# Side-chain changes in a nanobody designed against a YhcG N-terminal domain

A helical phenylalanine, surrounded by tyrosines and aliphatic side chains and bordered by charged residues, marks the site studied on the target, a bacterial YhcG N-terminal domain-containing protein. The binder is a 119-residue nanobody. All structures and changes in binding described here come from computation, not measurement.

Target sequence: MDKRFIDIIQLIKYSRINAIKVVNTELINLYWNIGEHISKKIELAEWGDSVVSELAKYIQQNEPDIKGFSDKNLWRMKQFYEIYKGFPNLSTLLREIG

Starting binder sequence: EVQLLESGGGLVQPGGSLRLSCAASGRTSDLFSMAWFRQAPGKERELVSEIILGVIILYADSVKGRFTISRDNSKNTLYLQMNSLKPEDTAVYYCNARISRGKSLTDYWGQGTLVTVSS

Predicted starting complex, target first:
Amino acid sequence: MDKRFIDIIQLIKYSRINAIKVVNTELINLYWNIGEHISKKIELAEWGDSVVSELAKYIQQNEPDIKGFSDKNLWRMKQFYEIYKGFPNLSTLLREIG
Amino acid sequence: EVQLLESGGGLVQPGGSLRLSCAASGRTSDLFSMAWFRQAPGKERELVSEIILGVIILYADSVKGRFTISRDNSKNTLYLQMNSLKPEDTAVYYCNARISRGKSLTDYWGQGTLVTVSS
């Protein structure tokens, strides 16, 4: 490695790693919160199972710039929340992401 | 259906390293997670490491910093790099895949590969 450029190269690498971690953390928190909302609404019988497909269609039709919220992904968000809500230390679980 | 085939187990001295592989075949398009579990004699099967939704990586506290999970999507293969192995890591290691299809979530398991850490 050229000694003249070590500091600059390290700054670039550090910033890229940190940016990826921040984006991944926020996306995971969003998946958890959406999954929790869907899970609770269905459990309380406020929503039926068909609501997941209806929500996916609503997002596609009314918020076309929002990507990644197909009905498959919404089901996975619900499943993510339901499987991991019972872990005894949720903050430890979220810290191990990244 | 999904089939999982583990390989890479064996006998190793304490402080040594092994790399486990799990080749997945069949209908893997709706993958929720892939994981490594282990079961020592007389113990319950325990989670070692897991990749969830392709991006969330978990490690058991006992292996954190020593083991690294990874996946090669082009080969449809899950790996576990095990470094600084200890006698307490001795177990049968199992590959797990969970497939999400709508409301349904189905587990698939491999047959296991034995890891023995002994001087």

Numbering runs sequentially along each chain rather than following an antibody scheme. Every change is made to the binder, on the best design so far.

## Trial 1

Owing to E50T+G102H, the predicted complex weakens. Beforehand, E50 in CDR2 hydrogen-bonds to target Y84, and the G102 backbone in CDR3 to target Q79. The variant yields no reliable binding pose, so neither new residue can be assessed, and both are dropped.

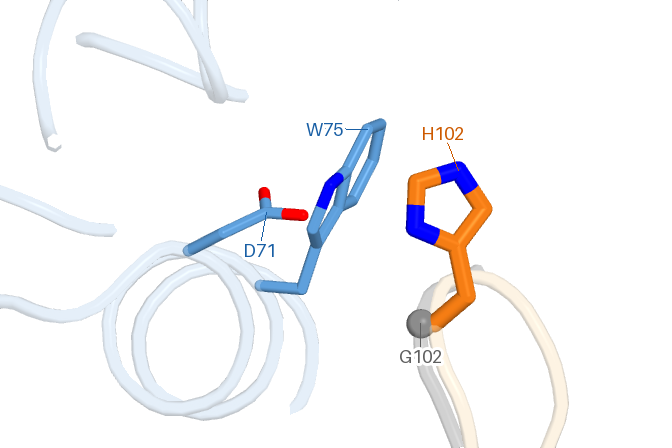
G102H near target D71 and W75, with the old side chain gray, the new one orange and target residues blue. Each close-up shows one of several predicted models, with close polar atoms joined by dashes; a bond that most other predictions lack is treated as absent in the text.

## Trial 2

According to the prediction, D30P leaves the binder about as good at holding the target. This CDR1 position gives up salt bridges to target K72 and R76, but proline rests against K72 and the binder's L31 backbone hydrogen-bonds to R76, perhaps compensating. D30 stays.

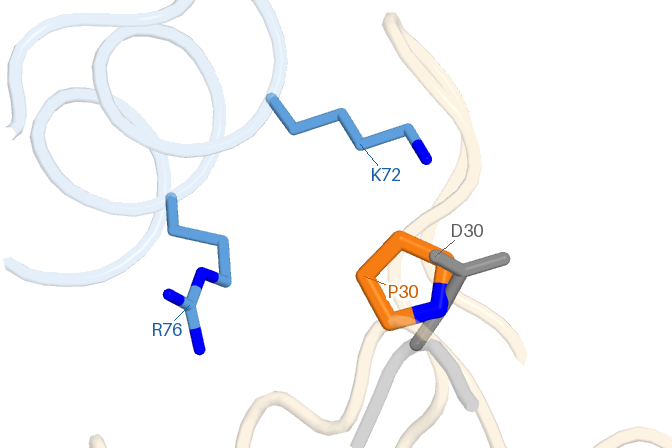
D30P beside target K72 and R76.

## Trial 3

With I56L+S100T, computed binding is essentially unaffected. In CDR2, leucine keeps target F80 and trades I28 for L93, E96 and I97. In CDR3, threonine leans on target R76 instead of hydrogen-bonding to Q79, which the binder's S104 backbone now engages. Neither change is kept.

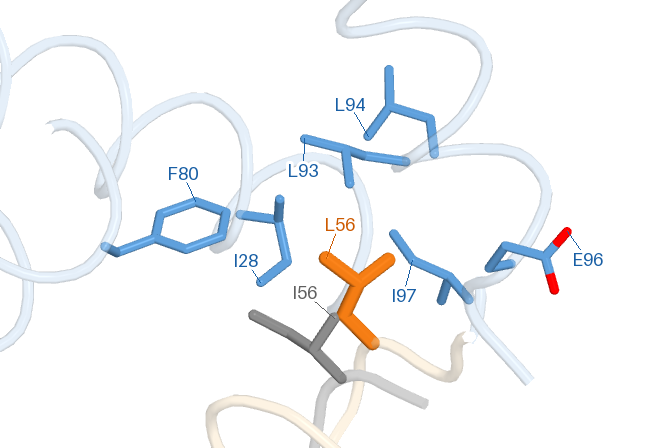
I56L among target I28, F80, L93, E96 and I97.

## Trial 4

Carrying Y59W, the binder is expected to attach about as firmly. Neither aromatic ring at this CDR2 position makes lasting contact with the target, which probably explains the indifference. Y59 remains.

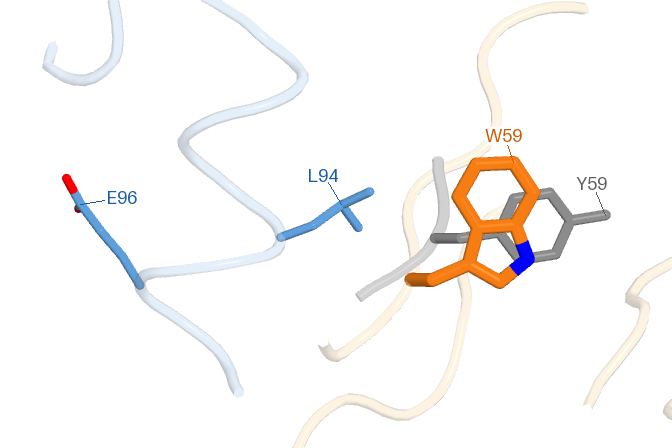
Y59W near target L94 and E96.

## Trial 5

V55W seems to help predicted binding greatly. Valine at this CDR2 position has no consistent partner, whereas tryptophan lies against target N24, L27 and I28. Its broad ring plausibly covers a largely nonpolar helical surface beyond valine's reach. This variant becomes the best design so far.

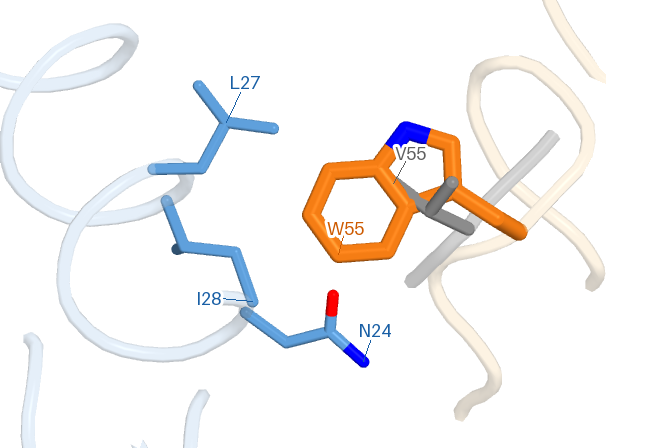
V55W with target N24, L27 and I28.

## Trial 6

In this model, L58I+R98N appears to leave the binder worse at binding. Isoleucine in CDR2 retains leucine's contacts with target Y84 and L93, while asparagine in CDR3 loses arginine's faint touch on I83 and Y84. Such small differences do not clearly explain the decline. Both changes are discarded.

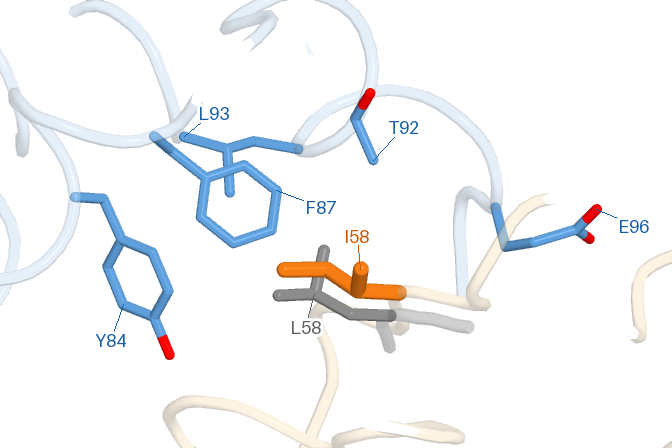
L58I near target Y84, F87 and L93.

## Trial 7

Owing to I56L+R98L, the modelled complex weakens sharply. Originally I56 meets target I28, F80 and I97, and R98 grazes I83 and Y84; the variant has no dependable pose. The earlier tolerance of I56L casts suspicion on R98L, but that design differed at positions 55 and 100. Neither change is retained.

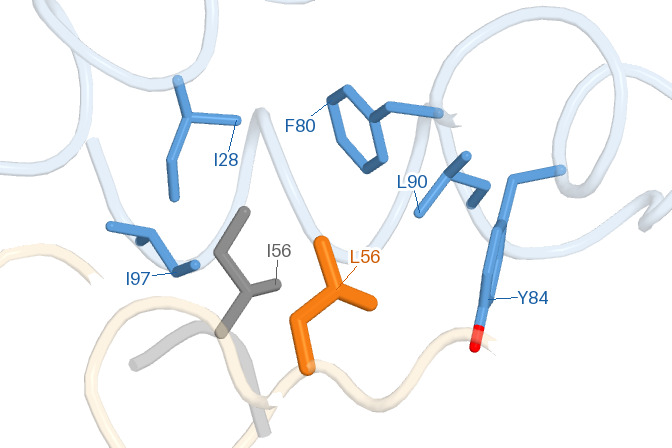
I56L near target I28, F80 and I97.

## Trial 8

The prediction has S29D making the binder no better or worse at holding the target. Like serine, aspartate at this CDR1 position only brushes target R76 and forms no salt bridge. Binder L58 loses contact with target Y84 at no evident net cost. S29 stays.

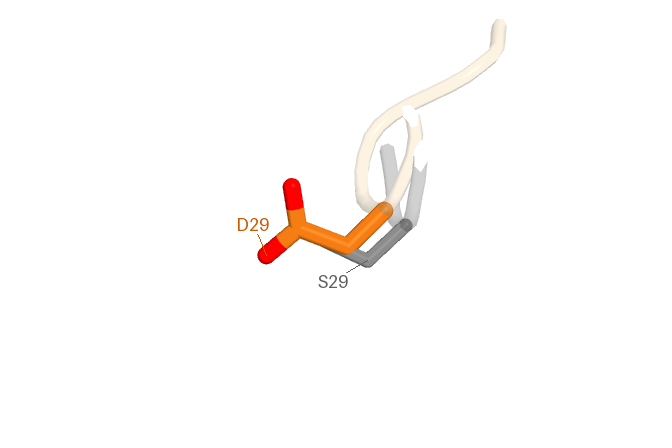
S29D, with no target residue close enough to be drawn.

## Trial 9

With I52L, predicted binding suffers. Both isomers sit against target F80 and Y84, but the neighboring CDR2 residue I56 loses its contact with F80. Isoleucine's branching near the backbone may better support the loop over these rings. I52 is retained.

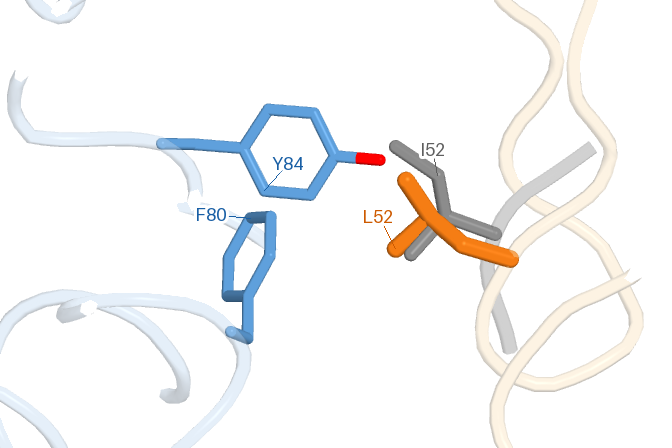
I52L with target F80 and Y84.

## Trial 10

Carrying L58Q+S104A, the binder is expected to attach less firmly. Leucine's packing against target Y84 and L93 gives way to glutamine's glancing contact with these and L90. Position 104 in CDR3 skims target Q79 either way. A polar amide on a hydrophobic patch is the likelier cause, though it is not tested alone. Both changes are dropped.

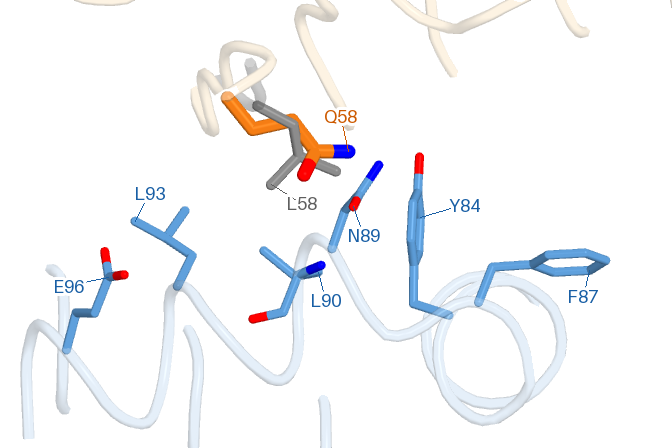
L58Q near target Y84, L90 and L93.

## Trial 11

L53F+L105I seems to help computed binding. Phenylalanine in CDR2 keeps target Y31 and R76 and adds F80, plausibly suiting these aromatic surroundings. In CDR3, position 105 shifts from target I83 to Q79, and the binder's D30 backbone gains a hydrogen bond to target R76. The contributions cannot be separated, and both changes join the best design so far.

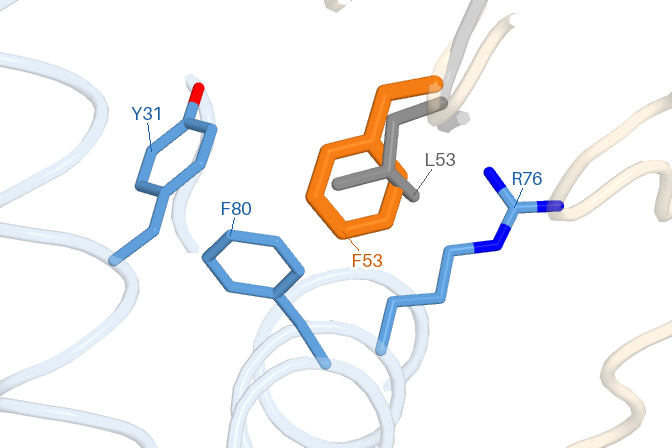
L53F among target Y31, R76 and F80.

## Trial 12

In this model, R98Q appears to make the binder worse at binding. Arginine by now lies against target I83, which the shorter glutamine scarcely reaches. The binder's K103 also loses its backbone hydrogen bond to target Q79, suggesting that arginine helps position CDR3. R98 remains.

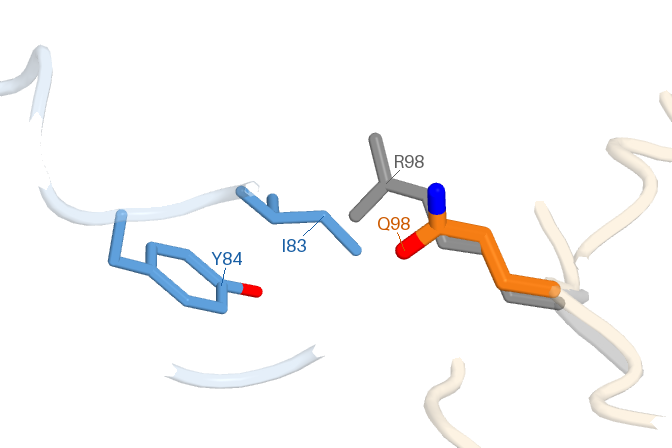
R98Q near target I83 and Y84.

## Trial 13

Owing to E50D+I56Y, the predicted complex strengthens. Aspartate preserves glutamate's hydrogen bond and packing with target Y84. Tyrosine keeps I28 and exchanges F80 for L94 and I97, while binder F53 gains target I28. Wider hydrophobic coverage may underlie the gain, although neither change is isolated. Both enter the best design so far.

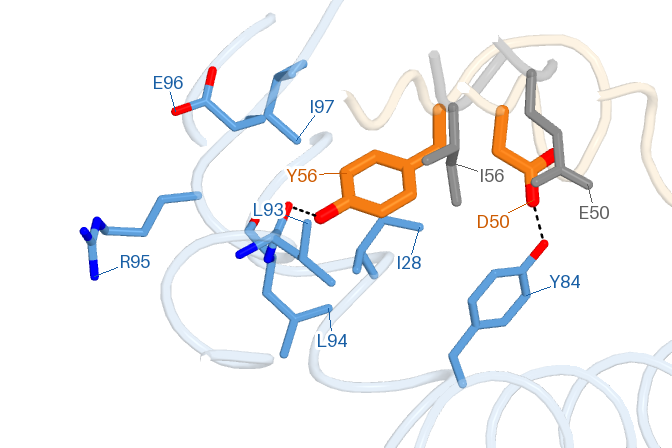
I56Y and E50D with target I28, Y84, L94 and I97.

## Trial 14

According to the prediction, S100R makes the binder far worse at holding the target. Arginine presses against target K72, R76 and Q79, bringing its positive charge close to that of K72. The hydrogen bonds to Q79 from serine and from the binder's G102 backbone both disappear. Bulk and repulsion probably both contribute, and S100 stays.

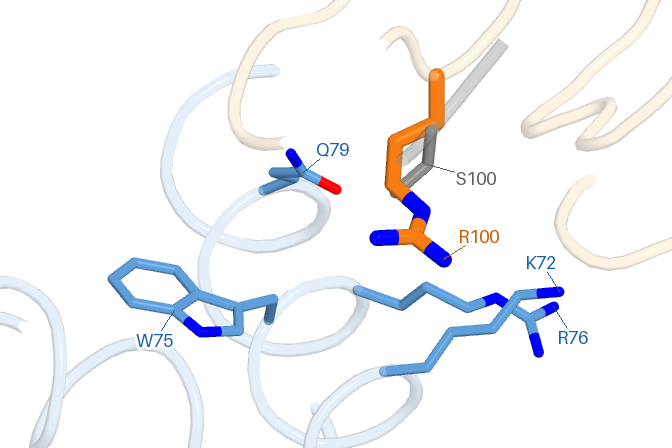
S100R among target K72, R76 and Q79.

## Trial 15

With K103H+I105S, modelled binding suffers. Histidine still meets target W75 but lacks lysine's salt bridge to D49 and backbone hydrogen bond to Q79. Serine only grazes Q79 and I83, and binder F32 loses target I83. New backbone hydrogen bonds from binder L31 and S104 apparently fail to compensate. Neither change is kept.

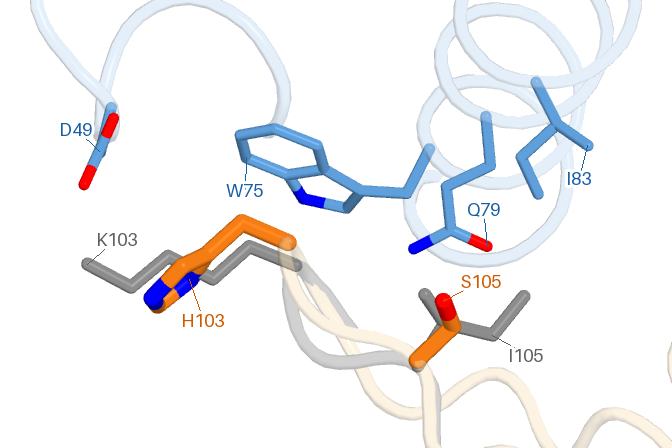
K103H and I105S with target D49, W75, Q79 and I83.

## Trial 16

Carrying F32E+K103Y, the binder is expected to attach much less firmly. F32 in CDR1 spans target R76, Q79, F80, I83 and Y84; glutamate retains only R76, forming a salt bridge. Tyrosine keeps target W75 and hydrogen-bonds to D71 but forfeits the bonds to D49 and Q79. Binder D30 and S100 also lose their polar links. Removing a central ring is probably costly, though the changes are confounded. Both are discarded.

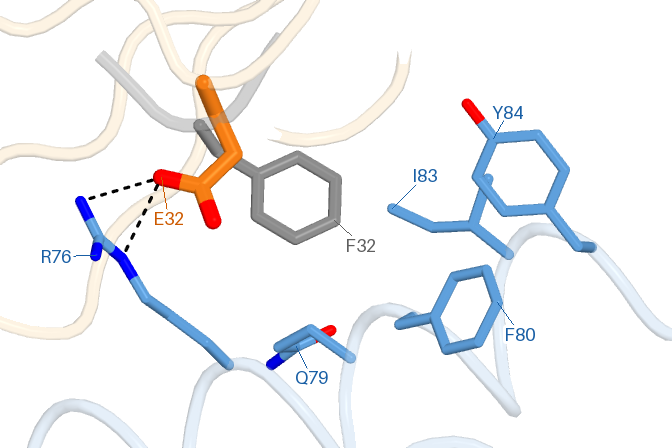
F32E facing target R76, Q79, F80, I83 and Y84.

## Trial 17

L31W+S100E seems to hurt predicted binding severely. Position 31 in CDR1 hardly touches target R76 with either side chain. Glutamate replaces serine's hydrogen bond to target Q79 with a salt bridge to R76, while binder D30, G102 and K103 lose bonds to target K72, Q79 and D49, respectively. Position 100 may lack room for a long side chain of either charge, although L31W could contribute. Both changes are dropped.

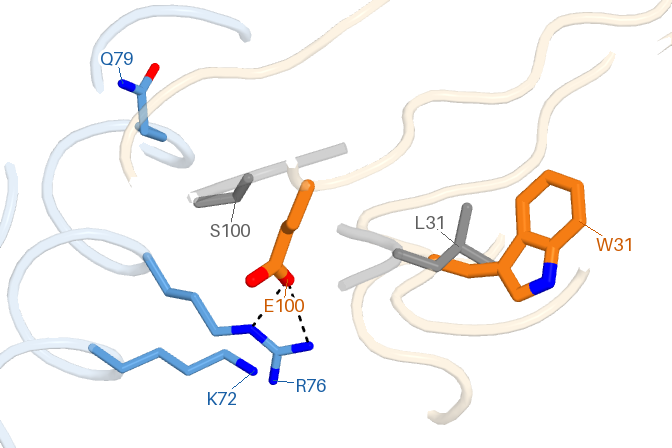
S100E and L31W near target K72, R76 and Q79.

## Trial 18

In this model, I57K appears to leave the binder no better or worse at binding. Neither residue at this CDR2 position engages the target consistently, and binder Y56 loses target L94 without apparent penalty. I57 stays.

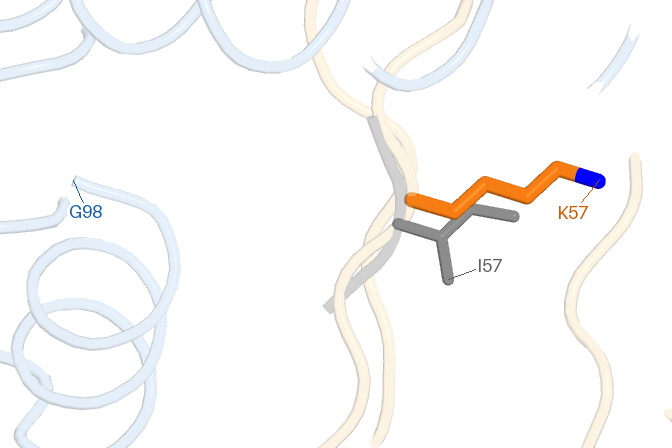
I57K near target G98.

## Final design and preferences of the site

The best design overall, from trial 13, carries E50D+L53F+V55W+I56Y+L105I. It is predicted to bind far better than the starting design, with moderate confidence in the modelled interface.

Final binder sequence: EVQLLESGGGLVQPGGSLRLSCAASGRTSDLFSMAWFRQAPGKERELVSDIIFGWYILYADSVKGRFTISRDNSKNTLYLQMNSLKPEDTAVYYCNARISRGKSITDYWGQGTLVTVSS

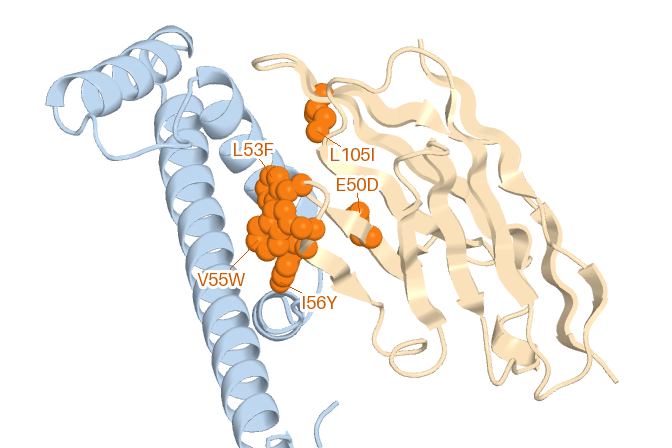
The final complex, with the target pale blue, the binder pale orange and side chains differing from the start as orange spheres.

The predictions favor broad aromatic coverage by CDR2. The clearest gain is tryptophan at binder position 55, against target N24, L27 and I28. F53 and Y56 extend that coverage toward target F80, L94 and I97, though each arrives with a second change. Around target F80 and Y84, the favored binder residues are an aromatic F32, isoleucine rather than leucine at 52, a nonpolar L58 and an acidic hydrogen-bond acceptor at 50.

Along the polar edge, the predictions favor a small residue at binder position 100 and glycine at 102 beside target Q79, lysine at 103 reaching target D49 and W75, an aliphatic residue at 105, and arginine at 98 against target I83. The changes tried at positions 29, 30, 57 and 59 matter little. The models argue against long charged side chains at 100, polar replacements at 32 and 58, and replacing R98 or K103. A new salt bridge to target R76 does not rescue predicted binding in designs that give up established packing and hydrogen bonds.